# Designing a minibinder for a sensor of ECF-type sigma factor

The target is a sensor of ECF-type sigma factor from unclassified Bacteroidota.

Target sequence: MKKLNLLFIVIVTFYYNSYAQCDENCKRMEQIKSQKVAFITNKLQLTVEESQQFWPLYNEKNKKAEDLDKQEKIVMRNYKKNKENLTSNELELLSDKLMEIELTCAKLDAEYYQKYKKVLPVNKILELNVAERQFKHELLKQLKGCNVAKE

Starting binder: SERRRRVRRWLESLSPDNLVILRAIMQDEARRLRHLNPRLHRLSKAIVGAAADFYTARRAGDPRAERYLDELTDAYVQDPRADAAVDAALS

Predicted structure:
């Protein structure tokens, strides 16, 4: 009786622990990030030194950009949820915050461009934009291939 | 409209993995377009947000998933790039 109840508890606990782990979406996003690093490193012919200096900066910028995206999402959700009840002054505050976020994003781009210039030759910085668009094309191929395979 | 119904069905059919791919594409487009095309920049962000909401609601069994799918569809059909992507995905 106790051993059977313990086995049932272990099975139920296993299901709950599996439910709490990194989901498929999280795992897929990490795979995409790894694919992006490999693709761009190869496309730009980054040296070991360039890769070691560049990728931390790239990741740092993207984390800051993600934080700004979250702030913008919060402002827009507040507007959508409350718009019938917002005063003119409150609407102005939300609008001003959105403009501030846009300005901060532009400053972030400029800041990291200057940081990239310290660790990459400028031709590779220009090629980065091309390589990023090429990576998006590779991701689009994955989306198309998945749909075709299911036929 | 007929086009909207086709886009909605395609978006609804996307697996969790494909929704992540769509979000990654549109997130990169949003960053690239911020200063080049503000309208497409905002559409790309709307697609990212709606796709994330749809994924979260569908996974949770939340009935709001249908509303988020409609929001995603409405954002996606306004994107002039969507016709090429949908045609390529369905051909």
């Amino acid at each position: 009786m106790k051993k059977l109840n313990l086995l049932f508890i272990v099975i139920v606990t296993f299901y709950y622990n599996s439910y709490a782990q990194c989901d498929e979406n999280c795992k897929r996003m990490e795979q995409i990030k790894s694919q992006k690093v490999a693709f761009i490193t190869n496309k730009l012919q980054l040296t070991v030194e360039e890769s070691q200096q560049f990728w931390p900066l790239y990741n740092e910028k993207n984390k800051k950009a993600e934080d700004l995206d979250k702030q913008e999402k919060i402002v827009m959700r507040n507007y959508k949820k409350n718009k019938e009840n917002l005063t003119s002054n409150e609407l102005e505050l939300l609008s001003d915050k959105l403009m501030e976020i846009e300005l901060t994003c532009a400053k972030l781009d400029a800041e990291y461009y200057q940081k990239y210039k310290k660790v990459l030759p400028v031709n590779k910085i220009l090629e980065l934009n091309v390589a990023e668009r090429q990576f998006k094309h590779e991701l689009l191929k994955q989306l198309k291939g998945c749909n075709v395979a299911k036929e | 409209s007929e086009r909207r119904r086709r886009v909605r069905r395609w978006l609804e059919s996307l697996s969790p993995d494909n929704l992540v791919i769509l979000r990654a594409i549109m997130q990169d487009e949003a960053r690239r377009l911020r200063h080049l095309n503000p309208r497409l920049h905002r559409l790309s962000k709307a697609i990212v947000g709606a796709a994330a909401d749809f994924y979260t609601a569908r996974r949770a069994g939340d009935p709001r998933a249908e509303r988020y799918l409609d929001e995603l569809t409405d954002a996606y059909v306004q994107d002039p790039r969507a016709d090429a992507a949908v045609d390529a995905a369905l051909s």

All structures and effects on binding here are computed, not measured.

## Candidate 1

What does p.Val20Phe do in the binder's helix 2?

Result: Predicted binding is unchanged, so Val20 stays. The ring keeps valine's contacts with target Asn25 and Met29 but loses Arg28. The binder shifts, and gains and losses elsewhere may cancel.

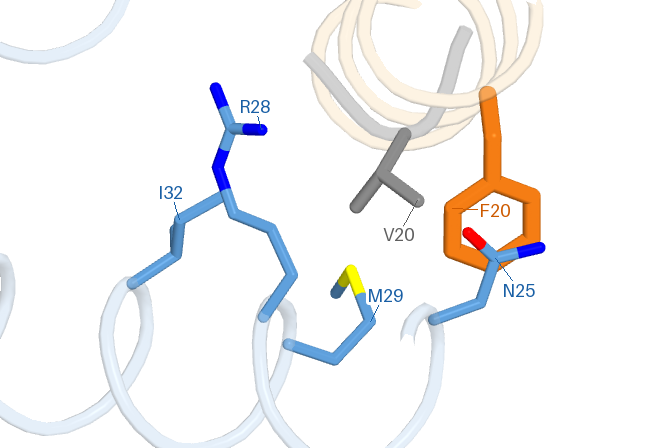
p.Val20Phe (old side chain gray, new orange) with target Asn25, Arg28, Met29 and Ile32 (blue). Dashes in these pictures mark polar contacts in a single prediction; the text counts only contacts that most of the models share.

## Candidate 2

How does p.Tyr55Asn fare in helix 3?

Result: It is predicted to strengthen binding and becomes the running best. Where tyrosine rests against target Asn25, asparagine forms a hydrogen bond, and binder Arg59 also bonds to Asn25. This target amide seems to prefer polar partners.

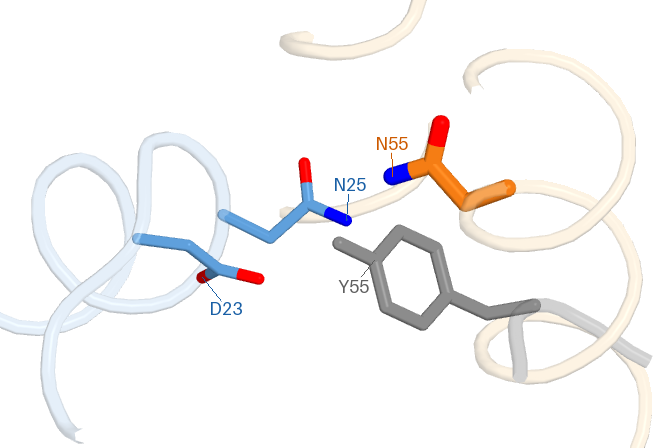
p.Tyr55Asn with target Asp23 and Asn25.

## Candidate 3

What follows from p.Arg5Lys + p.Asn18Trp + p.His41Tyr, across helices 1 to 3?

Result: The candidate ranks far worse and is dropped. Beforehand, binder Asn18 touches target Leu143, His41 grazes target Glu72, and Arg5 has no steady partner. The new complex cannot be modelled reliably, so contacts cannot identify the cause.

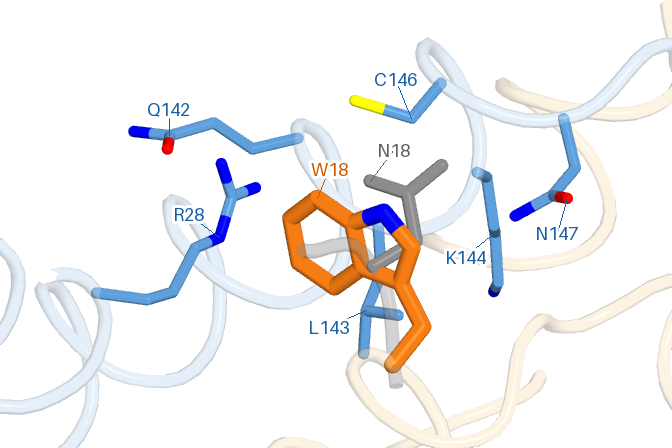
p.Asn18Trp with target Arg28, Leu143, Lys144 and Cys146.

## Candidate 4

Does removing a charge from helix 2 with p.Asp17Asn matter?

Result: The candidate ranks about the same, and Asp17 remains. Either side chain lies against target Arg28, suggesting that this contact needs no negative charge.

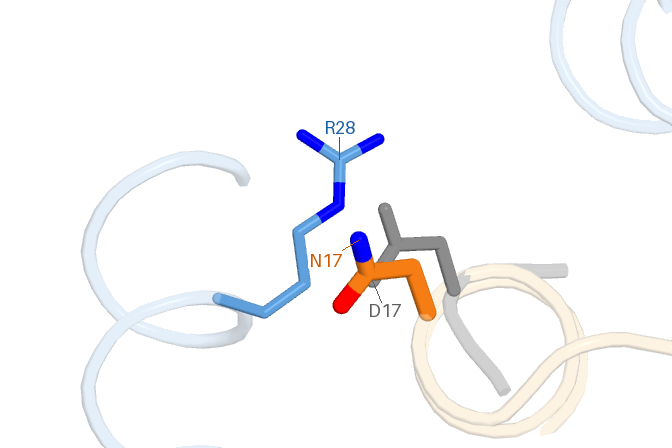
p.Asp17Asn beside target Arg28.

## Candidate 5

What about p.Arg6His + p.Arg9Met + p.Val20Asp?

Result: Predicted binding is reduced, and the set is discarded. Binder positions 6 and 9, in helix 1, have no steady target contact before or after. Asp20 keeps target Arg28 and Met29 but loses Asn25 as the binder shifts. A carboxylate against hydrophobic methionine may be costly, though its effect is not isolated.

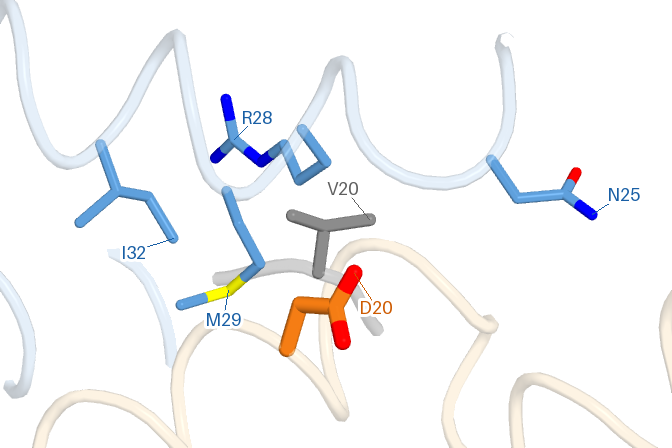
p.Val20Asp with target Asn25, Arg28, Met29 and Ile32.

## Candidate 6

What happens when p.Glu29Asp shortens an acid in helix 2?

Result: Predicted binding holds level, so Glu29 stays. Aspartate preserves the salt bridge to target Lys136 while giving up glutamate's packing against it, which appears dispensable.

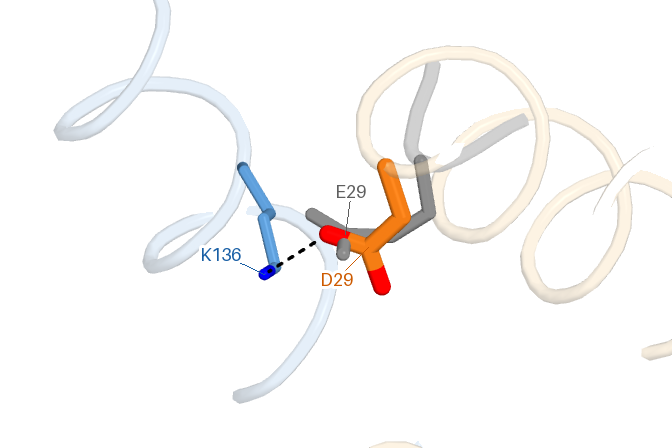
p.Glu29Asp beside target Lys136.

## Candidate 7

How does the complex respond to p.Ala24Val in helix 2?

Result: The substitution is predicted to stabilize the complex and is carried forward. Valine retains alanine's contacts with target Met29 and Ile32 and also reaches Leu139, probably filling this hydrophobic patch more fully. Nearby, binder Leu22 gains contact with target Leu143.

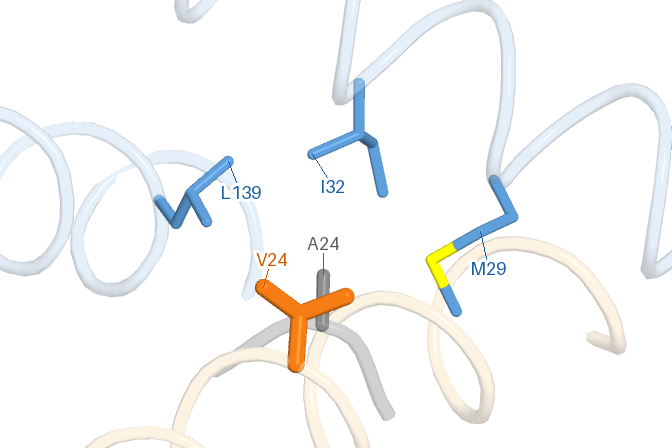
p.Ala24Val with target Met29, Ile32 and Leu139.

## Candidate 8

What does p.Ala82Gly do in helix 5?

Result: It ranks about the same and is not kept. Neither residue steadily touches the target. New contacts elsewhere, including binder Val86 against target Leu140, bring no net gain.

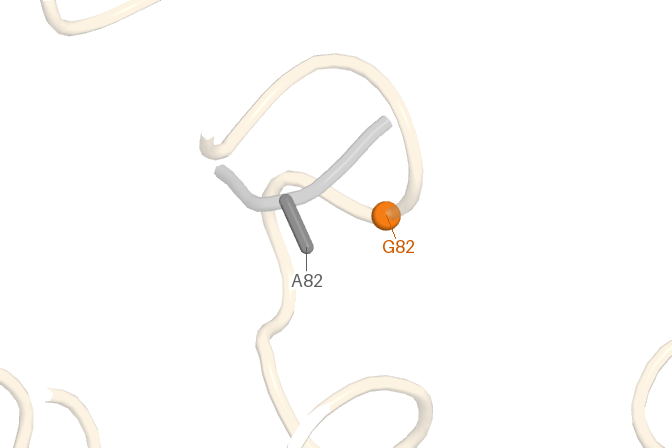
p.Ala82Gly, with the old binder overlaid on the new pose and no target residue near enough to draw.

## Candidate 9

How does p.Val20Pro fare early in helix 2?

Result: Predicted binding is unchanged, and valine remains. Proline keeps target Arg28 but loses Asn25 and Met29. Binder Arg23 now touches that methionine, which may compensate.

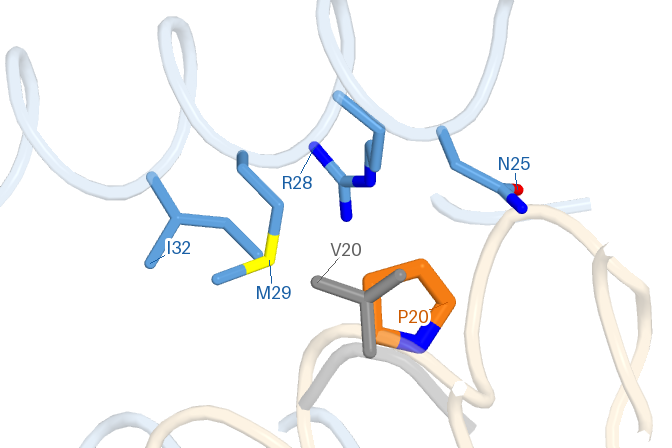
p.Val20Pro with target Asn25, Arg28, Met29 and Ile32.

## Candidate 10

Does the loop substitution p.Asp79Tyr make a difference?

Result: The candidate ranks level with the running best and is set aside. Neither the acid nor the ring makes lasting contact with the target.

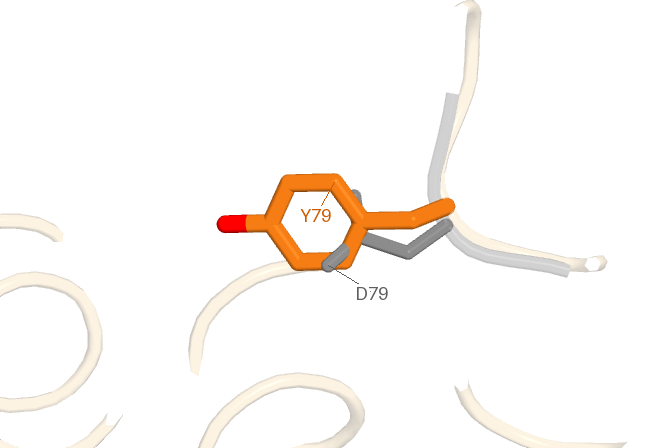
p.Asp79Tyr, with no target residue near enough to draw.

## Candidate 11

What comes of p.Asn18Glu + p.Ile21Thr + p.Ala88Ile, in helices 2 and 5?

Result: This is a better predicted binder and the new running best. Binder Thr21 keeps isoleucine's contact with target Leu139, adds Leu143 and hydrogen-bonds to Arg28. Binder Glu18 keeps target Leu143 but loses Cys146, while position 88 goes from grazing target Lys144 to grazing Arg133 and Lys136. Threonine's methyl and hydroxyl plausibly suit a site where leucines meet arginine, but no substitution can be credited alone.

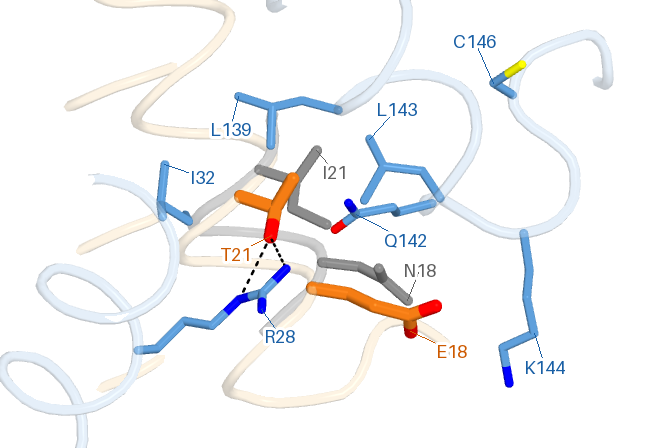
p.Asn18Glu + p.Ile21Thr with target Arg28, Leu139, Leu143 and Cys146.

## Candidate 12

What happens when p.Ala85Asp adds an acid to helix 5?

Result: Predicted binding is improved, and Asp85 is kept. Alanine only brushes target Leu140 and Cys146, whereas aspartate sits against Leu140. The binder shifts: its Trp10 hydrogen-bonds to the backbone of target Leu143, and its Ser13 and Leu14 meet target Gly145 and Leu143, respectively. An acid is no natural partner for leucine, so the benefit may come from this repositioning.

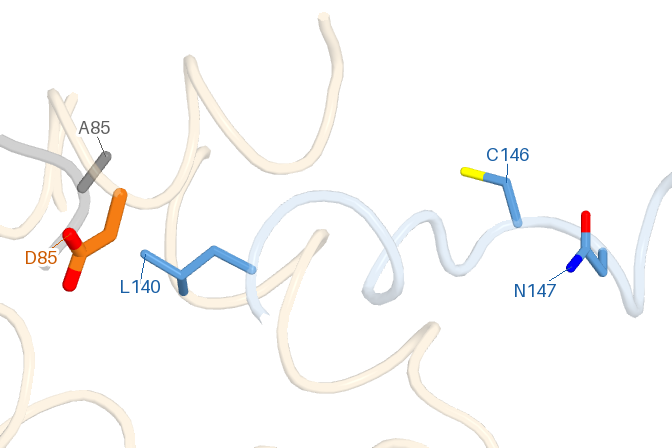
p.Ala85Asp with target Leu140, Cys146 and Asn147.

## Candidate 13

How does p.Trp10Val + p.Arg59Tyr + p.Asp85Gln compare?

Result: It is a far poorer predicted binder and is dropped. In a shifted pose, binder position 10 trades its hydrogen bond and packing with target Leu143 for contact with Val148. Binder Tyr59 touches target Gln21, losing arginine's salt bridge to Glu24 and hydrogen bond to Asn25. Binder Gln85 merely brushes target Leu140. Any of these losses could contribute.

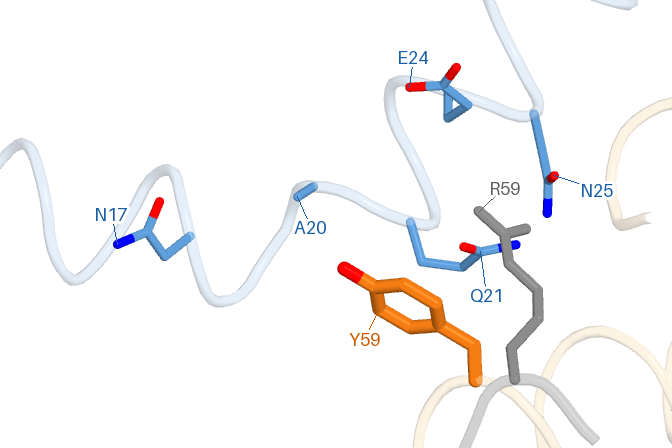
p.Arg59Tyr with target Gln21, Glu24 and Asn25.

## Candidate 14

What about p.Val24Thr + p.Asp28Glu + p.Lys45Ser, in helices 2 and 3?

Result: Predicted binding is about the same, and none is kept. Binder Thr24, shaped like valine, still touches target Ile32, and binder Glu28 preserves the salt bridge to target Lys36. Binder Ser45 loses the bridge to target Glu72, perhaps offset by a new hydrogen bond to it from binder His41.

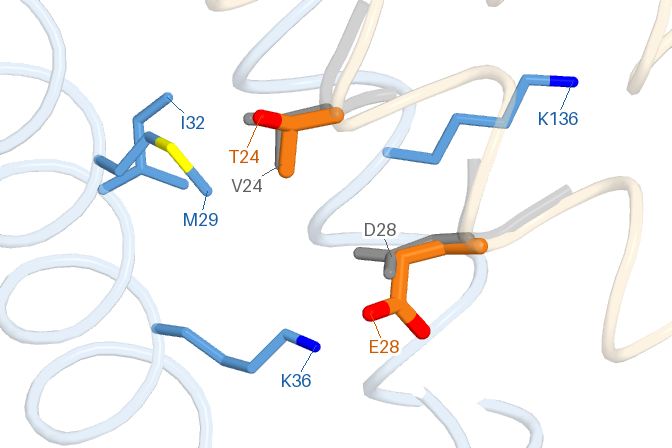
p.Val24Thr + p.Asp28Glu with target Met29, Ile32, Lys36 and Lys136.

## Candidate 15

What does p.Arg59Lys do in helix 3?

Result: The ranking holds steady, so Arg59 stays. Lysine loses the salt bridge to target Glu24 and the hydrogen bond to Asn25, which it only grazes. Those bonds seem inessential, at least while the positive charge remains.

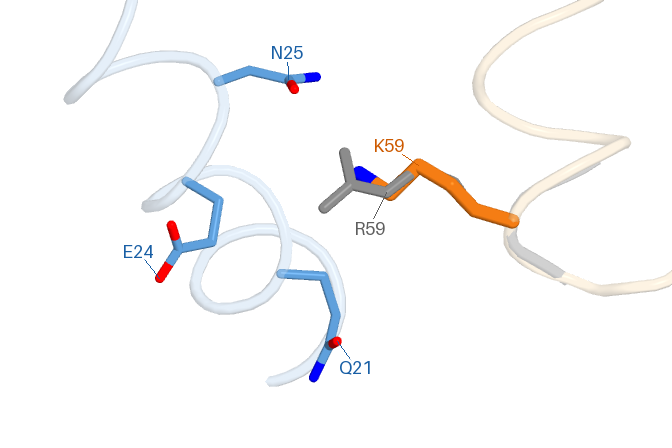
p.Arg59Lys with target Gln21, Glu24 and Asn25.

## Candidate 16

What is the effect of p.Trp10Lys in helix 1?

Result: It is predicted to weaken binding, and Trp10 is retained. Tryptophan lies against target Leu143 and hydrogen-bonds to its backbone, whereas lysine only skims target Lys144. Binder Ala89 and Ser91 also lose backbone hydrogen bonds with Lys144. The indole, both hydrophobic and a hydrogen-bond donor, probably helps hold this target loop.

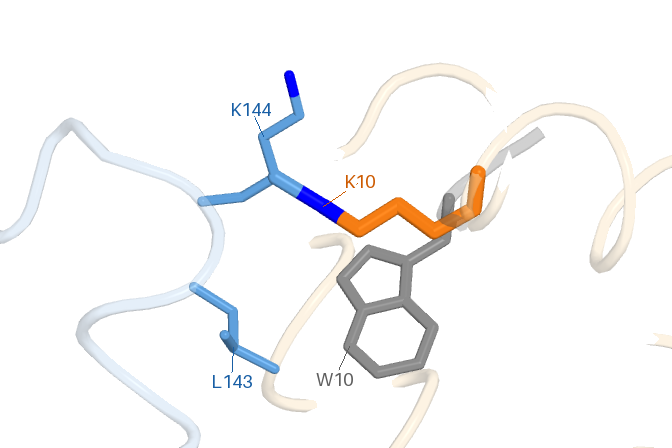
p.Trp10Lys with target Leu143 and Lys144.

## Candidate 17

What follows from p.Trp10Phe + p.Thr21Trp + p.Ile88Ala?

Result: Predicted binding is greatly reduced, and the running best stands. Binder Phe10 still touches target Leu143 but cannot donate the hydrogen bond. Binder Trp21 contacts target Arg28 and Ile32, losing the hydrogen bond to Arg28 and the packing with Leu139 and Leu143. Binder Ala88 keeps target His137 but loses Leu140. Poorer coverage of these leucines may be responsible, though the substitutions' shares cannot be separated.

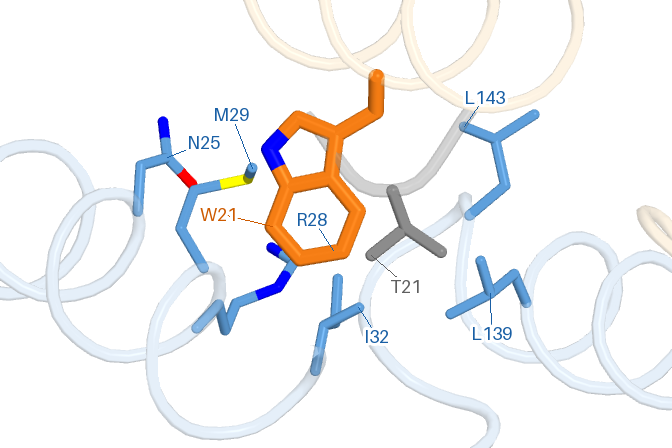
p.Thr21Trp with target Arg28, Ile32, Leu139 and Leu143.

## Candidate 18

How does p.Ile88Met fare in helix 5?

Result: It ranks about the same, and Ile88 stays. Methionine covers target His137 and Leu140 as isoleucine does and adds Lys141, suggesting that either hydrophobic side chain serves.

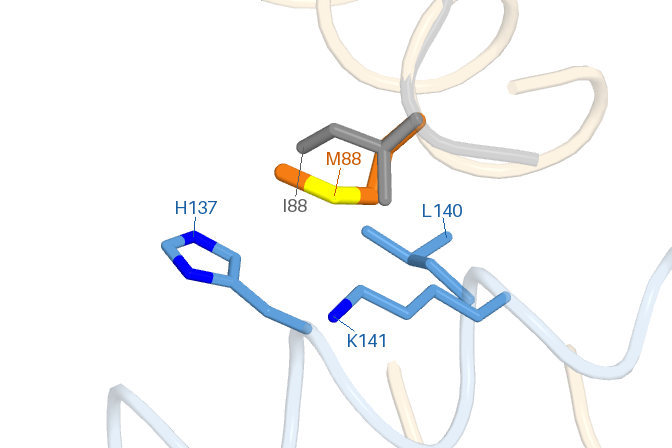
p.Ile88Met with target His137, Leu140 and Lys141.

## Which design ranks best overall?

Candidate 12 does, ranking far better than the start. It carries p.Asn18Glu + p.Ile21Thr + p.Ala24Val + p.Tyr55Asn + p.Ala85Asp + p.Ala88Ile.

Final binder: SERRRRVRRWLESLSPDELVTLRVIMQDEARRLRHLNPRLHRLSKAIVGAAADFNTARRAGDPRAERYLDELTDAYVQDPRADADVDIALS

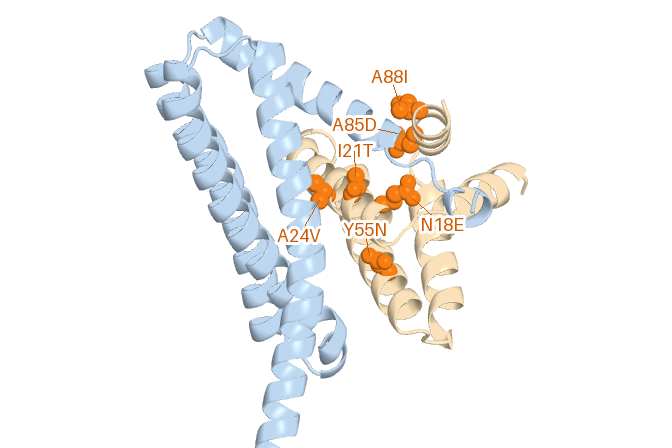
The final complex, with the target pale blue, the binder pale orange and substituted side chains as orange spheres.

## What does this target want from a binder?

The predictions favor covering target Ile32, Leu139, Leu140 and Leu143 with binder Thr21, Leu22, Val24, Ile25 and Ile88. Compact branched side chains appear to suit binder positions 21 and 24, a sizeable hydrophobic one suits 88, and tryptophan at 10 supplies both packing and a hydrogen bond to the target backbone. Aspartate at 85 and asparagine at 55 are each favored, although Asn55 has no steady contact in the final model.

Around this core, binder Asp28 pairs with target Lys36, and binder Arg31, Arg34 and Lys45 meet the acidic patch of target Asp69, Glu72 and Glu102. Conservative changes at binder positions 17, 29 and 59 leave predicted binding unchanged.

The predictions disfavor lysine at binder position 10. They also caution against aspartate at 20 and tryptophan at 18 or 21, though these appear only alongside other substitutions.